# Antibody Fv variants against an Omp10 homolog

The target is an outer membrane lipoprotein Omp10 homolog from Pseudomonadota.

Target sequence: MKPFAILTLLATAAALASCQSQPRELRPMSSAPQATGVEGSWVDPNGIVSTFAGGTFSTRTTDTNQLLASGNYVNVSPTLVEINMTSLVRNTQSKVNCALATPAQLNCTTDSGAQFSLARRG

Starting Fv, numbered sequentially along each chain: VH: EVQLQESGPSLVKPSQTLSLTCSVTGDSITEGTYNWIRKFPGNKLEYMGYIYGNGIIYYNPSLKSRISITRDTSKNQYYLQLNSVTTEDTATYYCARVEPSTGMEYWGQGTTLTVSS VL: DVLMTQTPLSLPVSLGDQASISCRSSQSLNETFDITFLEWYLQKPGQSPKLLIYKVSNRDSGVPDRFSGSGSGTDFTLKISRVEAEDLGVYYCFQSSQEPATFGAGTKLELK

All structures and binding outcomes here are computed predictions, and none comes from an assay.

## 1. Heavy Ile56Ala

Our calculations indicate that heavy Ile56Ala favors complex formation. In CDR-H2, isoleucine rests against target Gln105 and Ala119, which alanine only grazes. Hydrogen bonds appear elsewhere: heavy Asn54 to the target Arg120 backbone, heavy Ser101 to target Thr62, and light Glu99 to the target Ser117 backbone. The smaller residue may let the Fv settle more closely. This variant becomes the template, the best design so far and the basis for comparison.

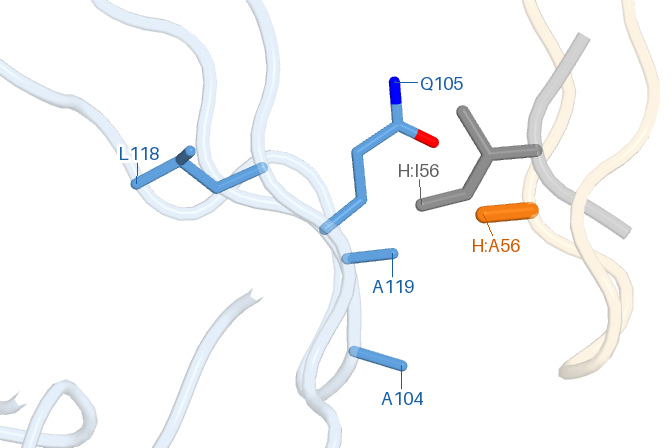
Heavy Ile56Ala near target Gln105 and Ala119, with the old side chain gray, the new one orange and target residues blue. In every panel, a dashed line is a polar contact in that particular model; only those that persist from model to model count as bonds in the text.

## 2. Light Glu99Tyr

Light Glu99Tyr makes predicted binding weaker. In CDR-L3, glutamate lies along a target strand, pairing backbones with Gln115, packing against Phe116 and Ser117, and hydrogen bonding to Ser117. Tyrosine keeps the backbone pairing but trades the other contacts for target Pro45, suggesting that its ring fits poorly along the strand. The template stays.

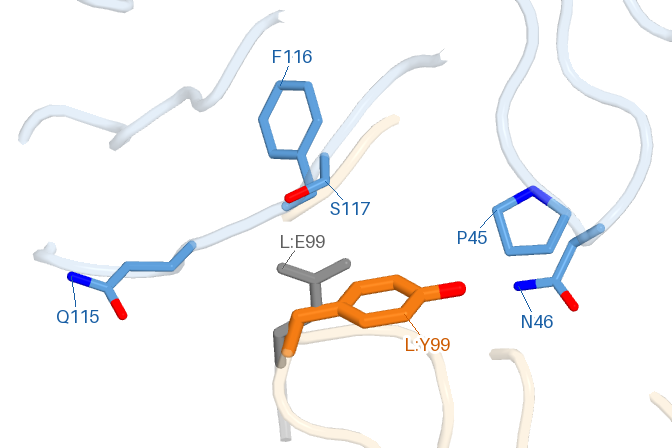
Light Glu99Tyr with target Pro45 and Gln115 to Ser117.

## 3. Light Glu99Phe

In this model, light Glu99Phe appears to leave the Fv far worse at binding. No reliable pose emerges, so the new contacts are unknown. Phenylalanine cannot make glutamate's side-chain hydrogen bonds to target Ser117, and its rigid ring may be awkward here. The mutation is dropped.

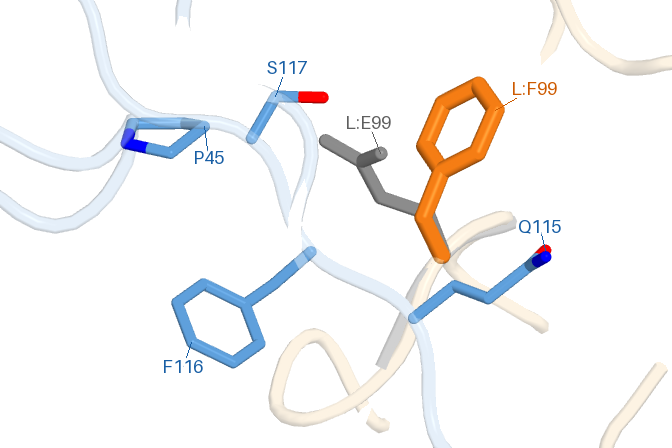
Light Glu99Phe laid onto the template's pose, beside target Gln115 to Ser117.

## 4. Heavy Pro100Arg + light Glu31Lys

The calculations indicate that heavy Pro100Arg + light Glu31Lys disfavors complex formation, and the placement of the Fv becomes uncertain. In the template, heavy Pro100 in CDR-H3 only brushes target Asn46, Gly47 and Thr62, while light Glu31 in CDR-L1 skirts target Arg90 and Ser112. Removing proline could loosen its loop, or lysine could repel target Arg90, but the effects cannot be separated. Neither mutation is kept.

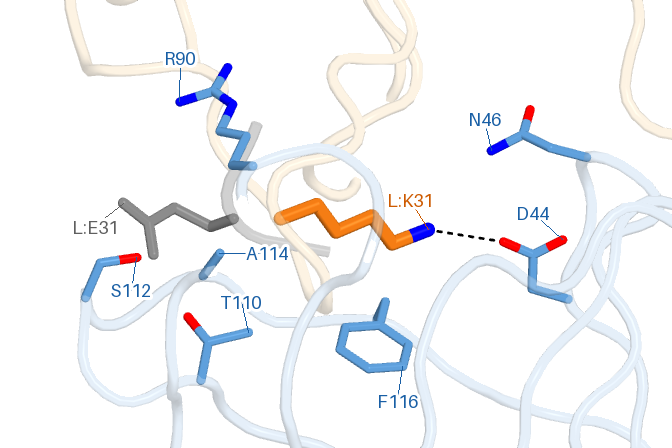
Light Glu31Lys among target Asp44, Arg90, Thr110 and Ser112.

## 5. Light Asp34Gly + light Ile35His

Light Asp34Gly + light Ile35His makes predicted binding much weaker, with no dependable pose. In CDR-L1 of the template, Asp34 hydrogen bonds to target Ser87, touches Val89 and forms a salt bridge with Arg90. Light Ile35 sits against target Ile48 and Leu68. Glycine may make the loop too flexible, and polar histidine may suit that hydrophobic patch poorly. The template is unchanged.

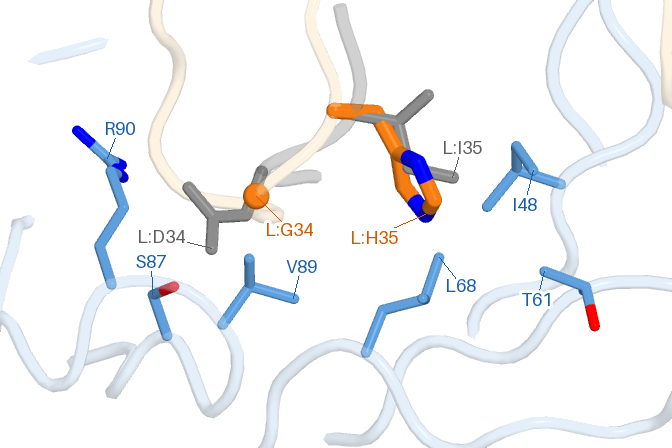
Light Asp34Gly + light Ile35His laid onto the template's pose, near target Ile48, Leu68, Ser87 and Arg90.

## 6. Light Ser96Pro + light Glu99Phe

In the model, light Ser96Pro + light Glu99Phe appears to leave the Fv worse at binding. Proline in CDR-L3 keeps the backbone hydrogen bond to target Asn46 and replaces serine's side-chain bond with packing. Phenylalanine preserves the pairing with target Gln115 and lies against Phe116 and Ser117, but loses the hydrogen bonds to Ser117. The setback is smaller than with light Glu99Phe alone, so proline may help accommodate the ring. The pair is discarded.

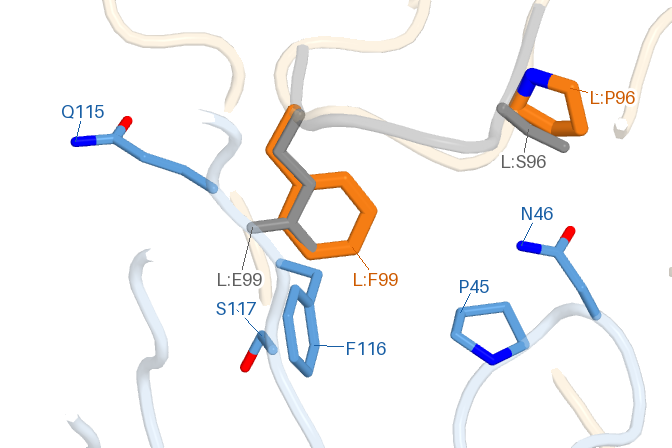
Light Ser96Pro + light Glu99Phe beside target Asn46 and Gln115 to Ser117.

## 7. Light Phe33Met

Our calculations indicate that light Phe33Met is roughly neutral toward complex formation. The CDR-L1 phenylalanine contacts target Ile48, Thr59 and Phe116. Methionine retains only Thr59 and adds a backbone hydrogen bond to target Arg90. Light Thr32 picks up target Thr110, while light Asp34 stops packing against target Arg90 and heavy Ser101 loses its bond to target Thr62. Gains and losses seem to balance, and the template stands.

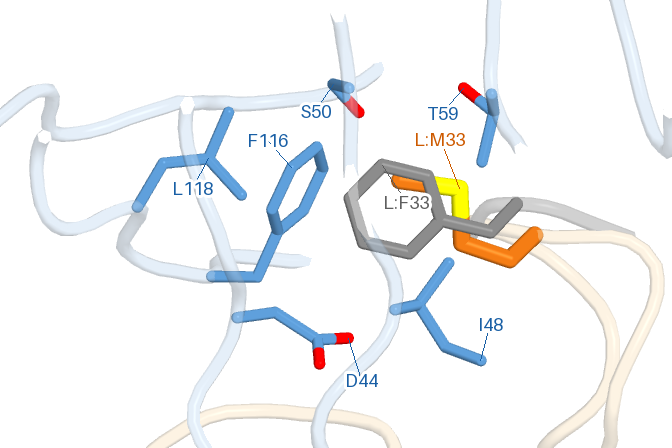
Light Phe33Met near target Ile48, Thr59 and Phe116.

## 8. Light Asp34Val

Light Asp34Val makes no clear difference to predicted binding. Valine gives up the salt bridge to target Arg90 and the contacts with Ser87 and Val89, leaving a backbone hydrogen bond to Arg90. The bond from heavy Ser101 to target Thr62 also disappears. Salt bridges often contribute little when water competes for the charges, which may apply here. Losing this one is therefore unlikely to explain variant 5 by itself. The template keeps aspartate.

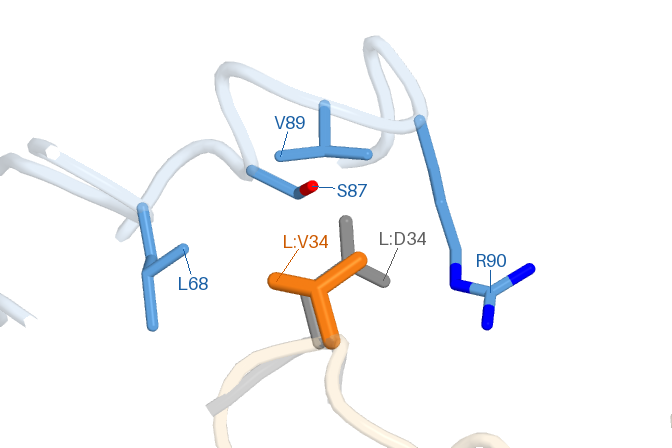
Light Asp34Val facing target Ser87, Val89 and Arg90.

## 9. Heavy Tyr52Asn + light Phe37Tyr + light Glu99Pro

In this model, heavy Tyr52Asn + light Phe37Tyr + light Glu99Pro appears to leave the Fv much worse at binding, without a trustworthy pose. Asparagine removes the CDR-H2 ring that covers target Val43 and Ala119. Tyrosine adds a hydroxyl where light Phe37 meets target Asn46 and Ile48. Proline lacks an amide hydrogen and could disrupt the backbone pairing with target Gln115. Any of these might be responsible, and none is carried forward.

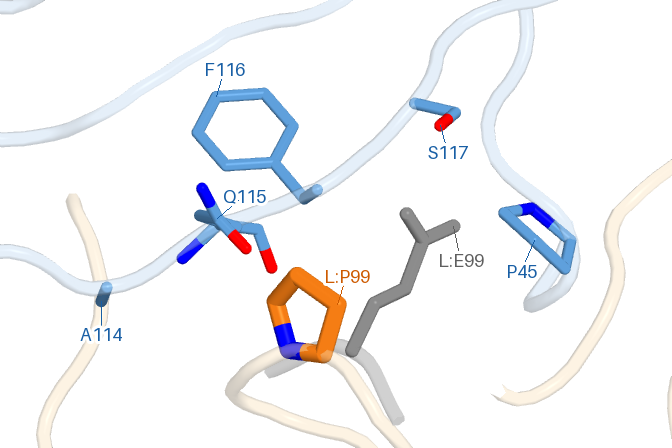
Light Glu99Pro laid onto the template's pose, beside target Ala114 to Ser117.

## 10. Heavy Pro100Ser + light Glu99Thr

The calculations indicate that heavy Pro100Ser + light Glu99Thr disfavors complex formation. Serine, like proline, makes only glancing contact around target Asn46. Threonine keeps the strand pairing and packing but loses the hydrogen bonds to target Ser117. CDR-H2 contacts shift too: heavy Tyr50 takes over target Ala119 from heavy Tyr52, which joins heavy Asn54 in reaching target Arg121. Heavy Ser101 no longer bonds to target Thr62. Either mutation could drive this rearrangement, and the template remains.

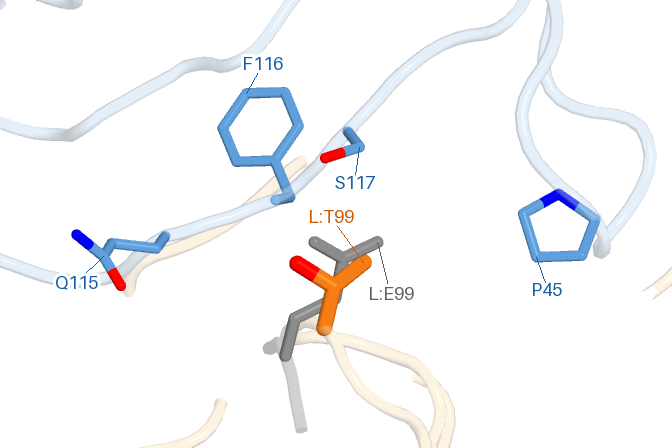
Light Glu99Thr with target Pro45 and Gln115 to Ser117.

## 11. Light Phe33Ile

Light Phe33Ile leaves predicted binding about the same. Isoleucine contacts target Leu68 in place of the ring's partners, Ile48, Thr59 and Phe116. Together with the methionine variant, this suggests a forgiving surface where different hydrophobic side chains each find something to lean on. Phenylalanine is retained.

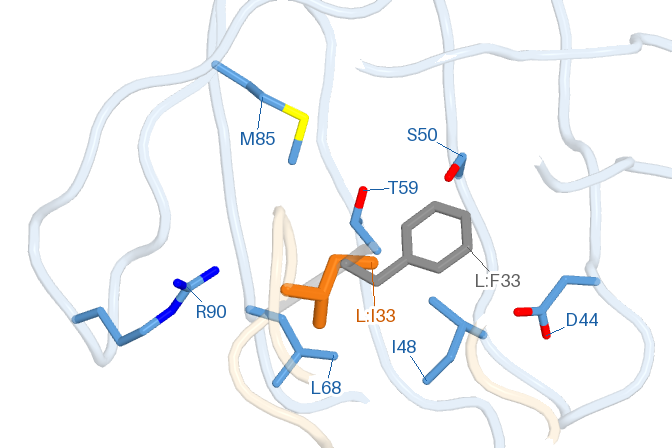
Light Phe33Ile among target Ile48, Thr59, Leu68 and Met85.

## 12. Heavy Tyr58His + light Glu31Tyr + light Glu99Thr

In the model, heavy Tyr58His + light Glu31Tyr + light Glu99Thr appears to leave the Fv worse at binding. Histidine in CDR-H2 stays peripheral, near target Gln105 and Ser117. Threonine keeps the strand contacts except the bond to the target Ser117 side chain. Light Tyr31 reaches in to hydrogen bond with target Asp44 and pack against Phe116.

Meanwhile, light Phe33 loses target Phe116, light Asn30 loses its bond to target Arg90, and heavy Ser101 loses its bond to target Thr62. The new ring may displace existing contacts, though no mutation is isolated. All are dropped.

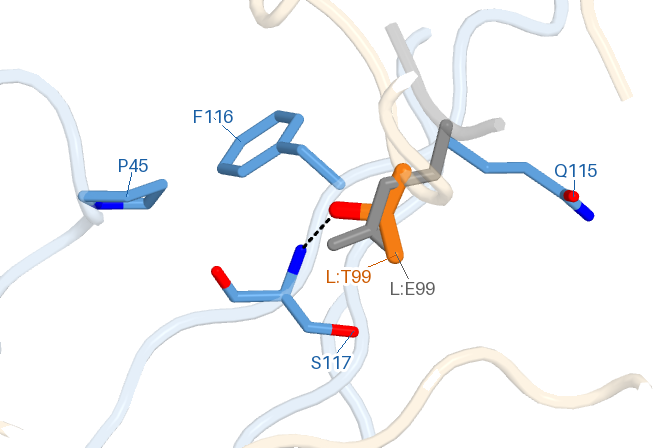
Light Glu99Thr alongside target Gln115, Phe116 and Ser117.

## 13. Heavy Thr33Ile + heavy Pro100Tyr

Our calculations indicate that heavy Thr33Ile + heavy Pro100Tyr strongly disfavors complex formation, and the pose is unresolved. Heavy Thr33 in CDR-H1 touches target Pro45 and hydrogen bonds to its backbone, a bond isoleucine's side chain cannot make. Both replacements add bulk by the target's Pro45 to Gly47 turn, so crowding is plausible. Every replacement of heavy Pro100 so far has accompanied a predicted loss, though never as a lone mutation. The template holds.

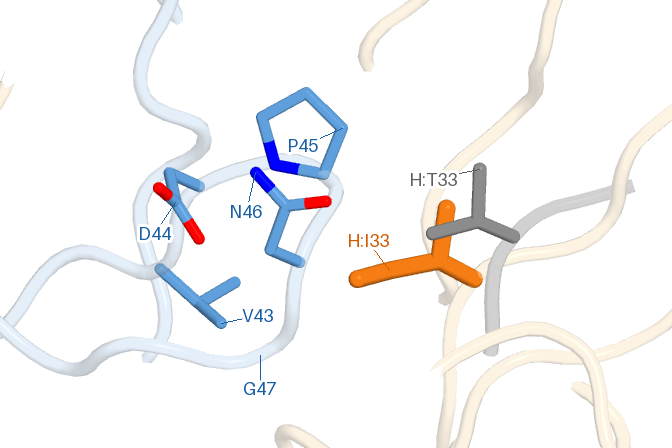
Heavy Thr33Ile beside target Val43 to Gly47.

## 14. Heavy Ser101Met + light Glu99Leu

Heavy Ser101Met + light Glu99Leu makes predicted binding much stronger. Methionine in CDR-H3 keeps the backbone pairing with target Asn46 and the contact with Asp63, exchanging the Thr62 hydrogen bond for packing against Gly47, Ile48 and Thr61. Leucine keeps the pairing with target Gln115 and packs along Gln115 to Ser117, without glutamate's bonds to Ser117. Light Phe33 lets go of target Thr59, and light Asp34 of its packing on target Arg90.

Burying more nonpolar surface over intact backbone bonds probably outweighs these losses, although each mutation's share is unknown. The hydrogen bonds to target Ser117 are thus dispensable in this setting. Both mutations enter the template.

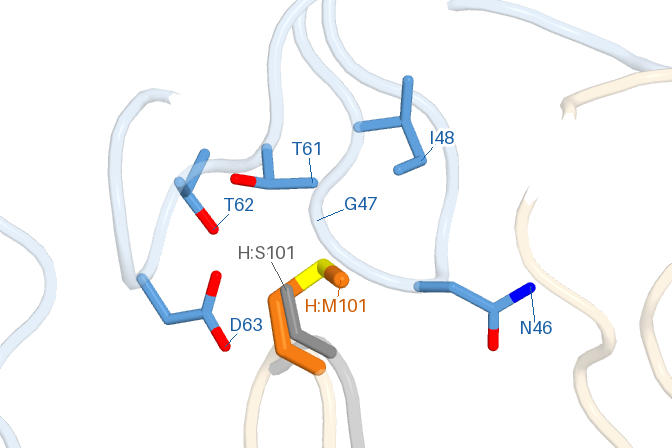
Heavy Ser101Met with target Asn46 to Ile48 and Thr61 to Asp63.

## 15. Heavy Gly53Phe + heavy Tyr58Val + light Ser96Ala

In this model, heavy Gly53Phe + heavy Tyr58Val + light Ser96Ala appears to leave the Fv better at binding. Neither original CDR-H2 residue touches the target consistently. Phenylalanine now covers target Val43 and Ala119, while valine only skims Gln105 and Ser117. Alanine loses serine's side-chain bond to target Asn46 but keeps the backbone one.

Heavy Tyr52 leaves target Val43 for Asp44, Pro45 and a hydrogen bond to the Ser117 backbone. Heavy Thr33 loses its bond to target Pro45, and heavy Met101 its contact with target Ile48. Broader aromatic coverage may explain the gain, but the mutations are not tested separately. This variant becomes the template.

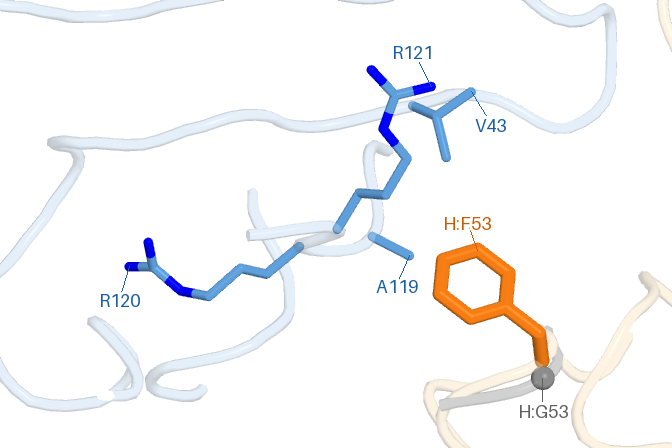
Heavy Gly53Phe near target Val43 and Ala119 to Arg121.

## 16. Light Gln98Met

The calculations indicate that light Gln98Met is about neutral toward complex formation. Both side chains rest on target Ala114 from CDR-L3, suggesting that glutamine's polar tip matters little to this contact. The template is kept.

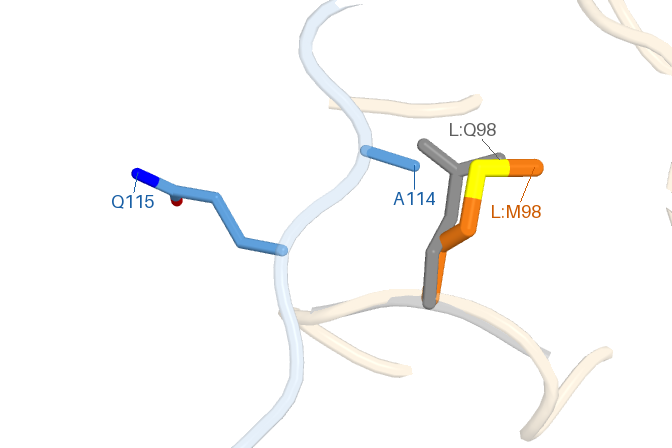
Light Gln98Met beside target Ala114 and Gln115.

## The final design and what the target wants

Variant 15 is the best overall, with a confidently modelled interface and far better predicted binding than the start. It carries heavy Gly53Phe + Ile56Ala + Tyr58Val + Ser101Met and light Ser96Ala + Glu99Leu.

Final Fv: VH: EVQLQESGPSLVKPSQTLSLTCSVTGDSITEGTYNWIRKFPGNKLEYMGYIYFNGAIVYNPSLKSRISITRDTSKNQYYLQLNSVTTEDTATYYCARVEPMTGMEYWGQGTTLTVSS VL: DVLMTQTPLSLPVSLGDQASISCRSSQSLNETFDITFLEWYLQKPGQSPKLLIYKVSNRDSGVPDRFSGSGSGTDFTLKISRVEAEDLGVYYCFQASQLPATFGAGTKLELK

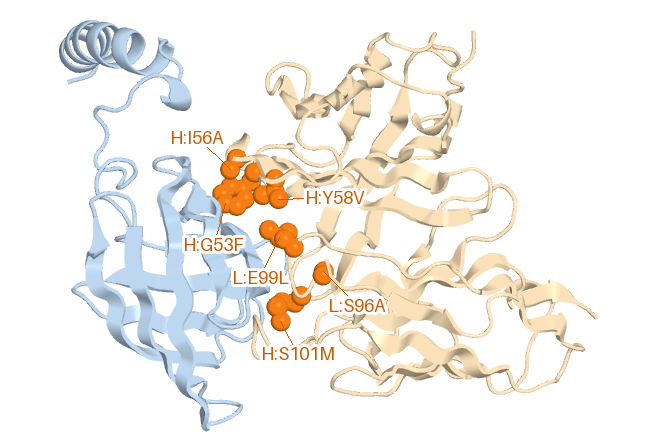
The final complex, with the target pale blue, the Fv pale orange and side chains that differ from the start as orange spheres.

The predictions favor an interface anchored by backbone hydrogen bonds, from heavy 101 and light 96 to target Asn46 and from light 99 to target Gln115. Around these they favor nonpolar packing, with methionine at heavy 101 and leucine at light 99 succeeding as a pair. The best model has aromatic rings at heavy 50, 52 and 53 across target Val43 to Pro45 and Ala119, and a small residue at heavy 56 by target Gln105.

Hydrophobic residues at light 33, 35 and 37 cover target Ile48, Leu68 and Phe116. Light 33 accepts several such shapes, light 34 can forgo its salt bridge, and light 98 takes glutamine or methionine.

The predictions argue most directly against aromatic rings at light 99. On weaker evidence from combined mutations, they also discourage proline or threonine there, replacing heavy Pro100, shrinking heavy Tyr52, and pairing glycine at light 34 with histidine at light 35.